# Side-chain changes in a minibinder for an Eisenbergiella DUF4351 protein

A lone aromatic residue, a phenylalanine, stood out in the helical site on the target, a DUF4351 domain-containing protein from Eisenbergiella. The starting design was a 92-residue minibinder that faced this site with two helices. All structures and outcomes described here came from computational prediction, and none was measured in an experiment.

Target sequence: MSIFEYNEEEEMRKLREGEREIWEKRGKAKGKAEDLLLILEFRWTVPGWLKERIFQEADALQLESWMKAAMSAGTMKDFLEKTGLSET

Starting design: NSKKLTEEEKKKFKAKAKALFRILKEIKEIYLAEIEAEDDDDDDDDDDKKKKAKKKIKSILRKMAEIMVKAFKEEGGVDEEELDKGFKAVLN

Binder helix 1 lay against target Leu38, Ile39, Phe42, Met67 and Met71, and formed salt bridges to target Asp35 and Lys68. Helix 2 met target Phe42, Arg43 and Met71. Each mutant was made from, and compared with, the working design, meaning the best one up to that point.

## Helix 2 opposite target Phe42 and Met71

Proline in place of binder Met64 scored level with the starting design. The proline still touched target Met71 but no longer reached target Arg43, and binder Ile60 lost its contact with that methionine. These losses apparently cost little, and the change was not kept.

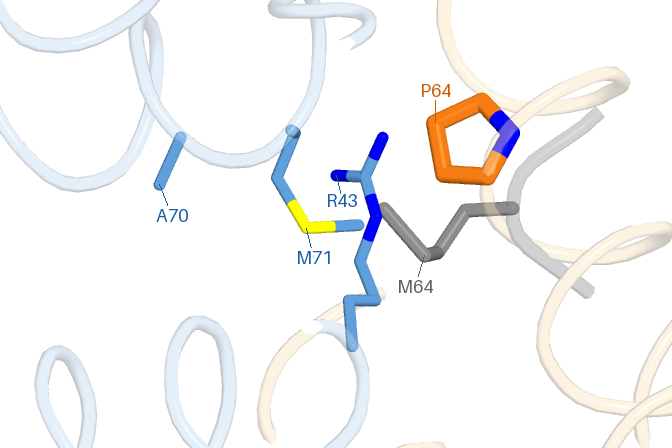
Proline (orange) in place of binder Met64 (gray), with target Arg43, Ala70 and Met71 in blue. In every panel, a dashed line is a polar contact in that particular model; the text follows the consensus of the predictions, so the two can differ.

Glutamate in place of binder Ile67 ranked far higher, and this mutant became the working design. Isoleucine had only grazed target Phe42, whereas glutamate rested against it, perhaps because a longer side chain without a branch near the backbone could present its methylene groups to the ring. Binder Met64 also gained contact with the ring as binder Phe72 lost it, and binder Tyr31 gained a hydrogen bond to the backbone of target Lys68.

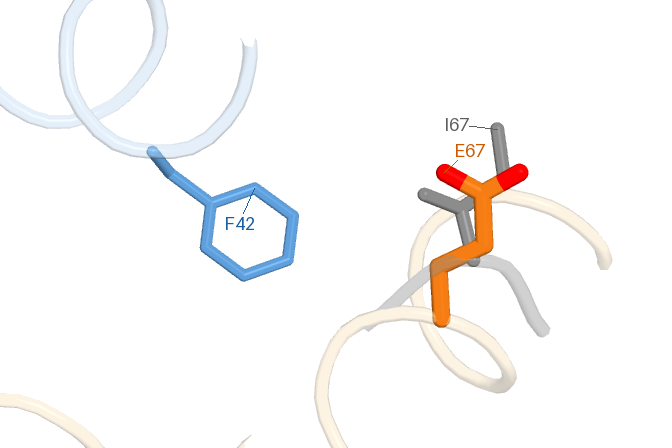
Glutamate in place of binder Ile67, beside target Phe42.

## Helix 1 from target Leu38 to Lys68

A mutant with valine in place of binder Ile23, alanine in place of Glu34 and histidine in place of Leu61 ranked alongside the working design. Valine gave up target Leu38, and alanine could not form the salt bridge to target Lys68. Meanwhile, histidine made fuller contact with target Met71, and binder Ile27 reached target Ile39. Gains may have offset losses, and none of the changes was retained.

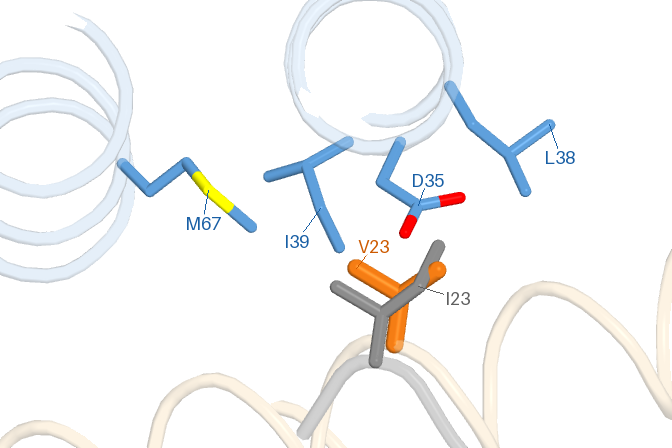
Valine in place of binder Ile23, with target Asp35, Leu38, Ile39 and Met67.

Methionine in place of binder Leu20 was predicted to destabilize the complex. Leucine had touched target Leu38, Ile39 and Phe42, but methionine missed Ile39, suggesting that a branched tip suited this patch better than a flexible chain.

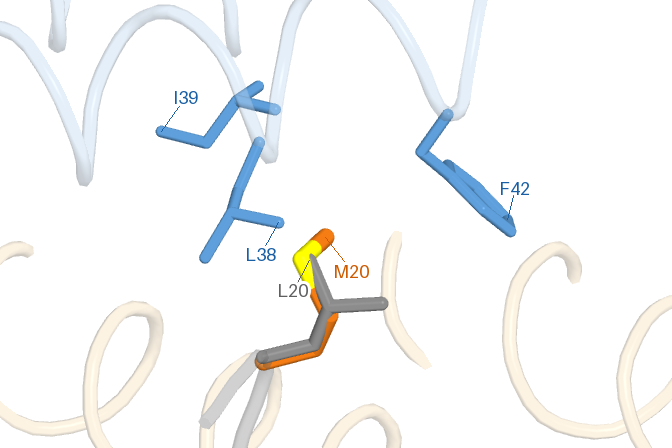
Methionine in place of binder Leu20, with target Leu38, Ile39 and Phe42.

Alanine in place of binder Arg22, glutamate in place of Tyr31 and valine in place of Ile60 together scored below the working design. The arginine's salt bridge to target Asp35 disappeared, as did the tyrosine's hydrogen bond to the backbone of target Lys68. Glutamate still lay against that lysine, and valine against target Met71, so the lost polar contacts were a plausible cause, although no change was tested alone.

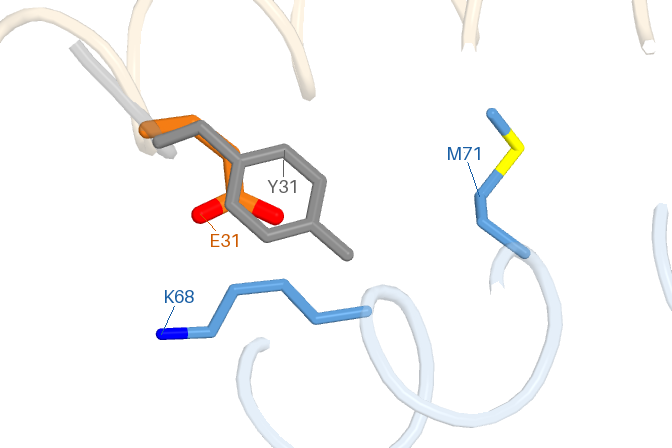
Glutamate in place of binder Tyr31, with target Lys68 and Met71.

With methionine in place of binder Tyr31, aspartate in place of Glu34 and isoleucine in place of Met68, the next mutant was more likely to bind, by the model, and became the working design. Methionine stayed against target Lys68 without the backbone hydrogen bond, the shorter acid preserved the salt bridge to that lysine, and isoleucine maintained contact with target Phe42. These contacts did not explain the gain, which could be credited only to the three changes together.

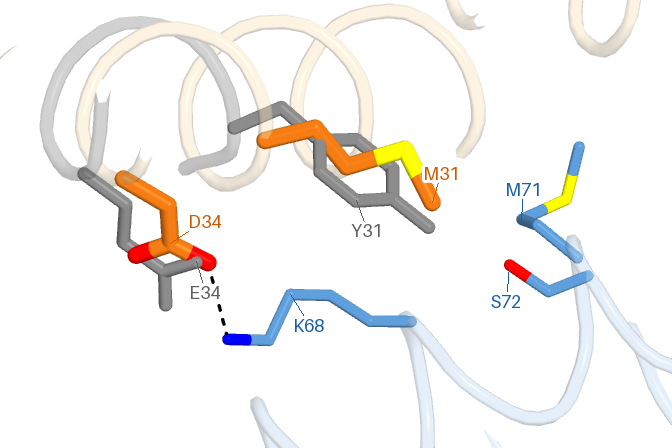
Methionine in place of binder Tyr31 and aspartate in place of Glu34, with target Lys68, Met71 and Ser72.

## The periphery and the contact face of helix 1

Arginine in place of binder Lys18 was expected neither to help nor to hurt. Neither basic side chain held a lasting contact with the target, and although binder Met31 now reached target Met71, the working design stood.

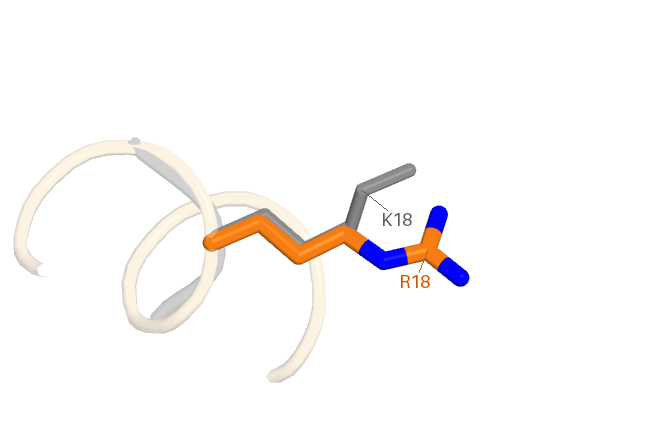
Arginine in place of binder Lys18, with no target residue near enough to show.

Glutamate in place of binder Asp48 left the ranking essentially unchanged and was set aside. This helix 2 position kept its charge and engaged the target in neither form.

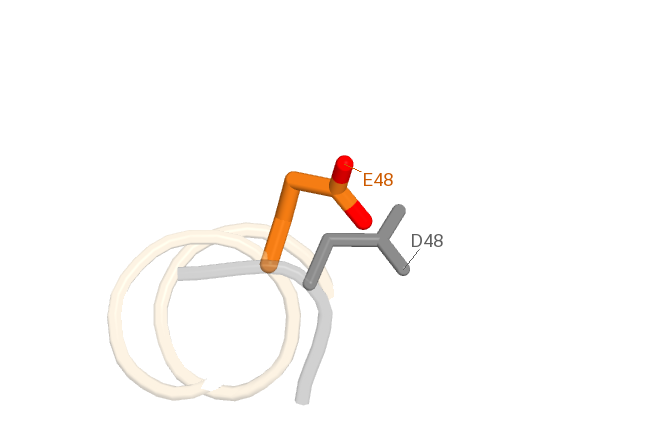
Glutamate in place of binder Asp48, with no target residue nearby.

Glutamate in place of binder Ala19, methionine in place of Leu20 and glutamine in place of Phe72 scored far below the working design. Where alanine had brushed target Leu38, glutamate brought a negative charge close to target Asp35. Methionine kept all three of leucine's partners this time, but glutamine lost a marginal contact with target Phe42, and binder Lys16 parted from target Leu38. Charge repulsion may have contributed, though the methionine had already been unfavorable alone.

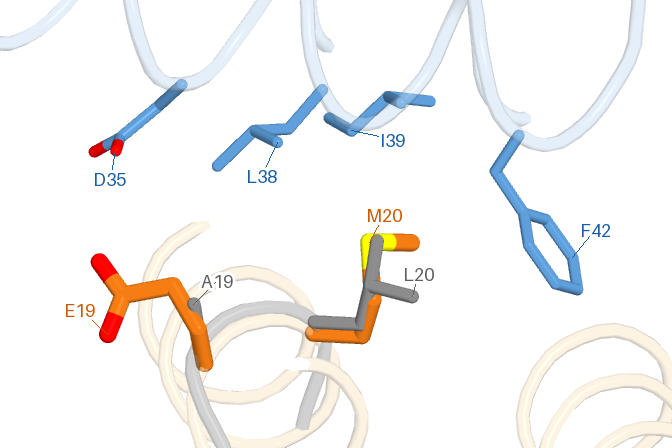
Glutamate in place of binder Ala19 and methionine in place of Leu20, with target Asp35, Leu38, Ile39 and Phe42.

Valine in place of binder Ile27 ranked about the same and was not adopted. It retained target Met67 and Met71 and added Lys68, while binder Leu20 lost target Ile39. A smaller branched side chain seemed sufficient here.

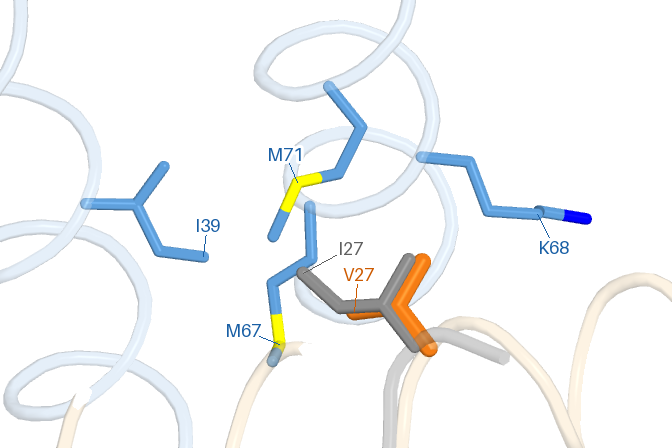
Valine in place of binder Ile27, with target Ile39, Met67, Lys68 and Met71.

## Around target Phe42 and Arg43

Threonine in place of binder Ile68 was predicted to destabilize the complex greatly. Threonine still touched target Phe42, but binder Met64 no longer did. A smaller side chain bearing a hydroxyl probably covered the ring less well than the nonpolar isoleucine or the earlier methionine.

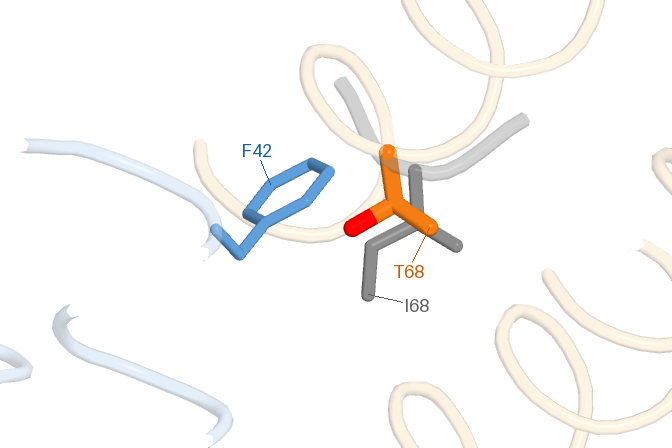
Threonine in place of binder Ile68, beside target Phe42.

Leucine in place of binder Glu67 scored on a par with the working design, so glutamate stayed. Both lay against target Phe42, which the original isoleucine had scarcely reached. This suggested that shape and reach mattered more than charge at this position.

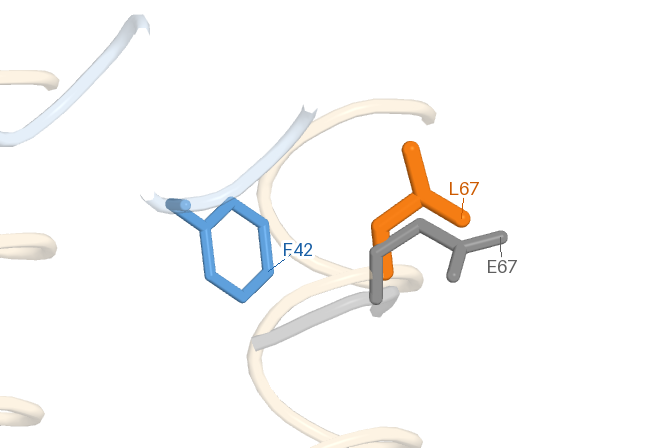
Leucine in place of binder Glu67, beside target Phe42.

Proline in place of binder Met64, now tested alongside binder Met31, Asp34, Glu67 and Ile68, ranked higher and entered the working design. Proline kept target Arg43 and Met71 but relinquished Phe42. Binder Leu24, Ile27 and Leu61 gained contacts with target Ile39, Lys68 and Met71, respectively, while binder Lys16 lost target Leu38. Proline usually strains a helix, but here its compact ring may have let the helices settle differently against the target. Because the same change had been neutral in the starting design, its benefit appeared to depend on the intervening changes.

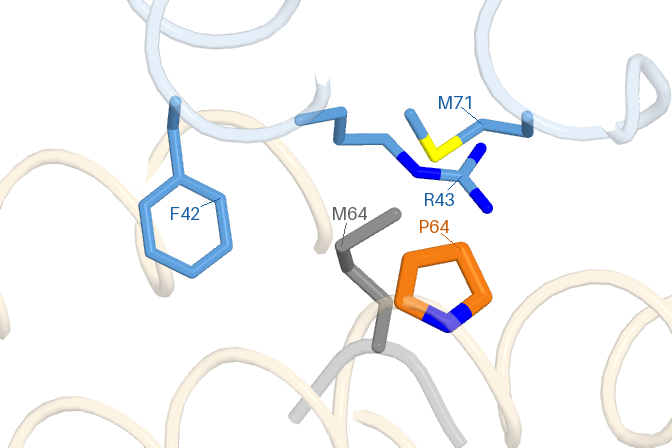
Proline in place of binder Met64, with target Phe42, Arg43 and Met71.

## The surface near target Met71 and the binder's acidic stretch

Valine in place of binder Ile27, alanine in place of Asp39 and glycine in place of Asp45 left the mutant about as likely to bind, by the model, and were not carried forward. Valine touched the same target residues as isoleucine, although binder Leu24 lost target Ile39. Positions 39, in helix 1, and 45, in the loop, had no stable target contact before or after.

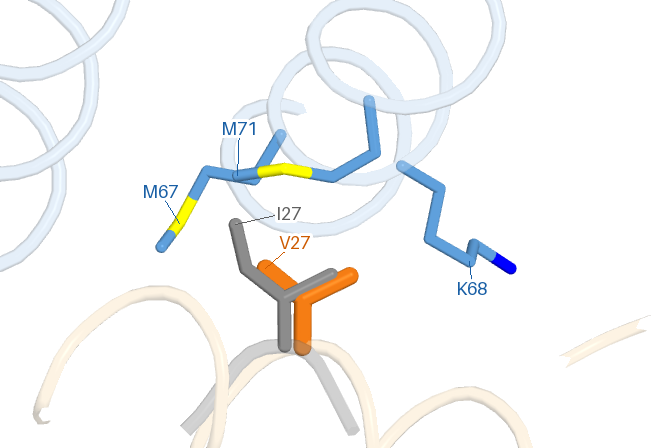
Valine in place of binder Ile27, with target Met67, Lys68 and Met71.

Phenylalanine in place of binder Leu24 was expected to hurt severely. Like leucine, it touched target Ile39 and Met71, but binder Glu67 came away from target Phe42. The bulkier ring may have crowded the interface and displaced helix 2.

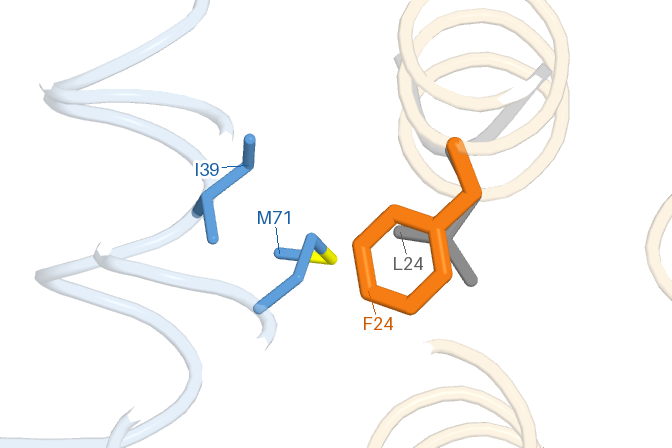
Phenylalanine in place of binder Leu24, with target Ile39 and Met71.

Glutamate in place of binder Asp47 scored much like the working design, which was retained. Neither acid at this helix 2 position made a persistent contact with the target.

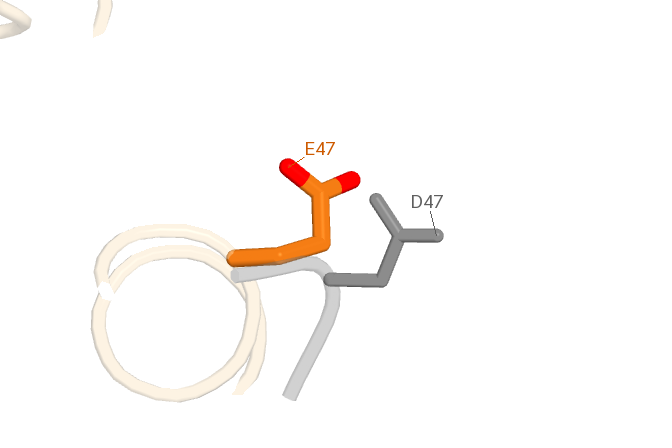
Glutamate in place of binder Asp47, with no target residue in view.

Methionine in place of binder Ile27, glutamate in place of Ile30 and tryptophan in place of Leu61 ranked far lower. Methionine lost target Met71, while tryptophan touched both that residue and target Lys68. Glutamate exchanged packing against target Glu64 and Lys68 for a salt bridge to target Lys32, bringing its charge close to that of Glu64. Binder Glu26 and Asp34 lost their salt bridges to target Lys32 and Lys68, and binder Leu24 lost target Ile39, although binder Phe72 regained target Phe42. Repulsion and added bulk were both plausible causes and could not be separated.

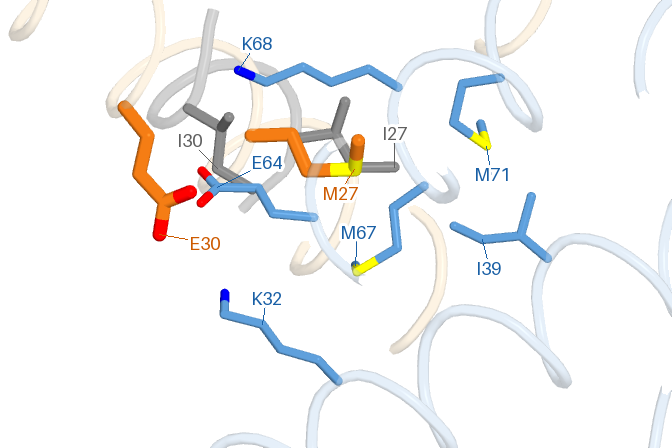
Methionine in place of binder Ile27 and glutamate in place of Ile30, with target Lys32, Ile39, Glu64, Met67, Lys68 and Met71.

## The interface as a whole

The best design overall carried methionine in place of Tyr31, aspartate in place of Glu34, proline in place of Met64, glutamate in place of Ile67 and isoleucine in place of Met68. It ranked far higher than the starting design, and its interface was predicted with confidence.

Final design: NSKKLTEEEKKKFKAKAKALFRILKEIKEIMLADIEAEDDDDDDDDDDKKKKAKKKIKSILRKPAEEIVKAFKEEGGVDEEELDKGFKAVLN

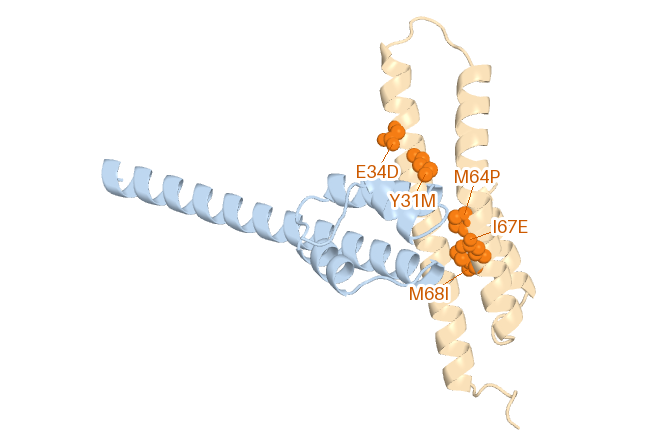
The final complex, with the target in pale blue, the binder in pale orange and the side chains that differ from the start as orange spheres.

The predictions favored close packing around target Phe42, supplied by binder Leu20, Glu67, Ile68 and Ala71. Position 68 did best with a nonpolar side chain. Position 67 accepted leucine as well as glutamate, which in the final design also formed a salt bridge to target Arg43. Binder Ile23, Leu24, Ile27, Ile30, Met31, Ile60 and Leu61 extended a nonpolar face from target Leu38 and Ile39 to Met71 and Lys68, with valine tolerated at 27. Proline at binder position 64 was favored only after other changes were present. At the edges, binder Arg22, Glu26 and Asp34 paired with target Asp35, Lys32 and Lys68, respectively.

The predictions argued against methionine at binder position 20, a bulky aromatic ring at 24 and a small polar residue at 68. Less certainly, because the evidence came from combined changes, they also disfavored removing binder Arg22 or adding acids beside target Asp35 and Glu64.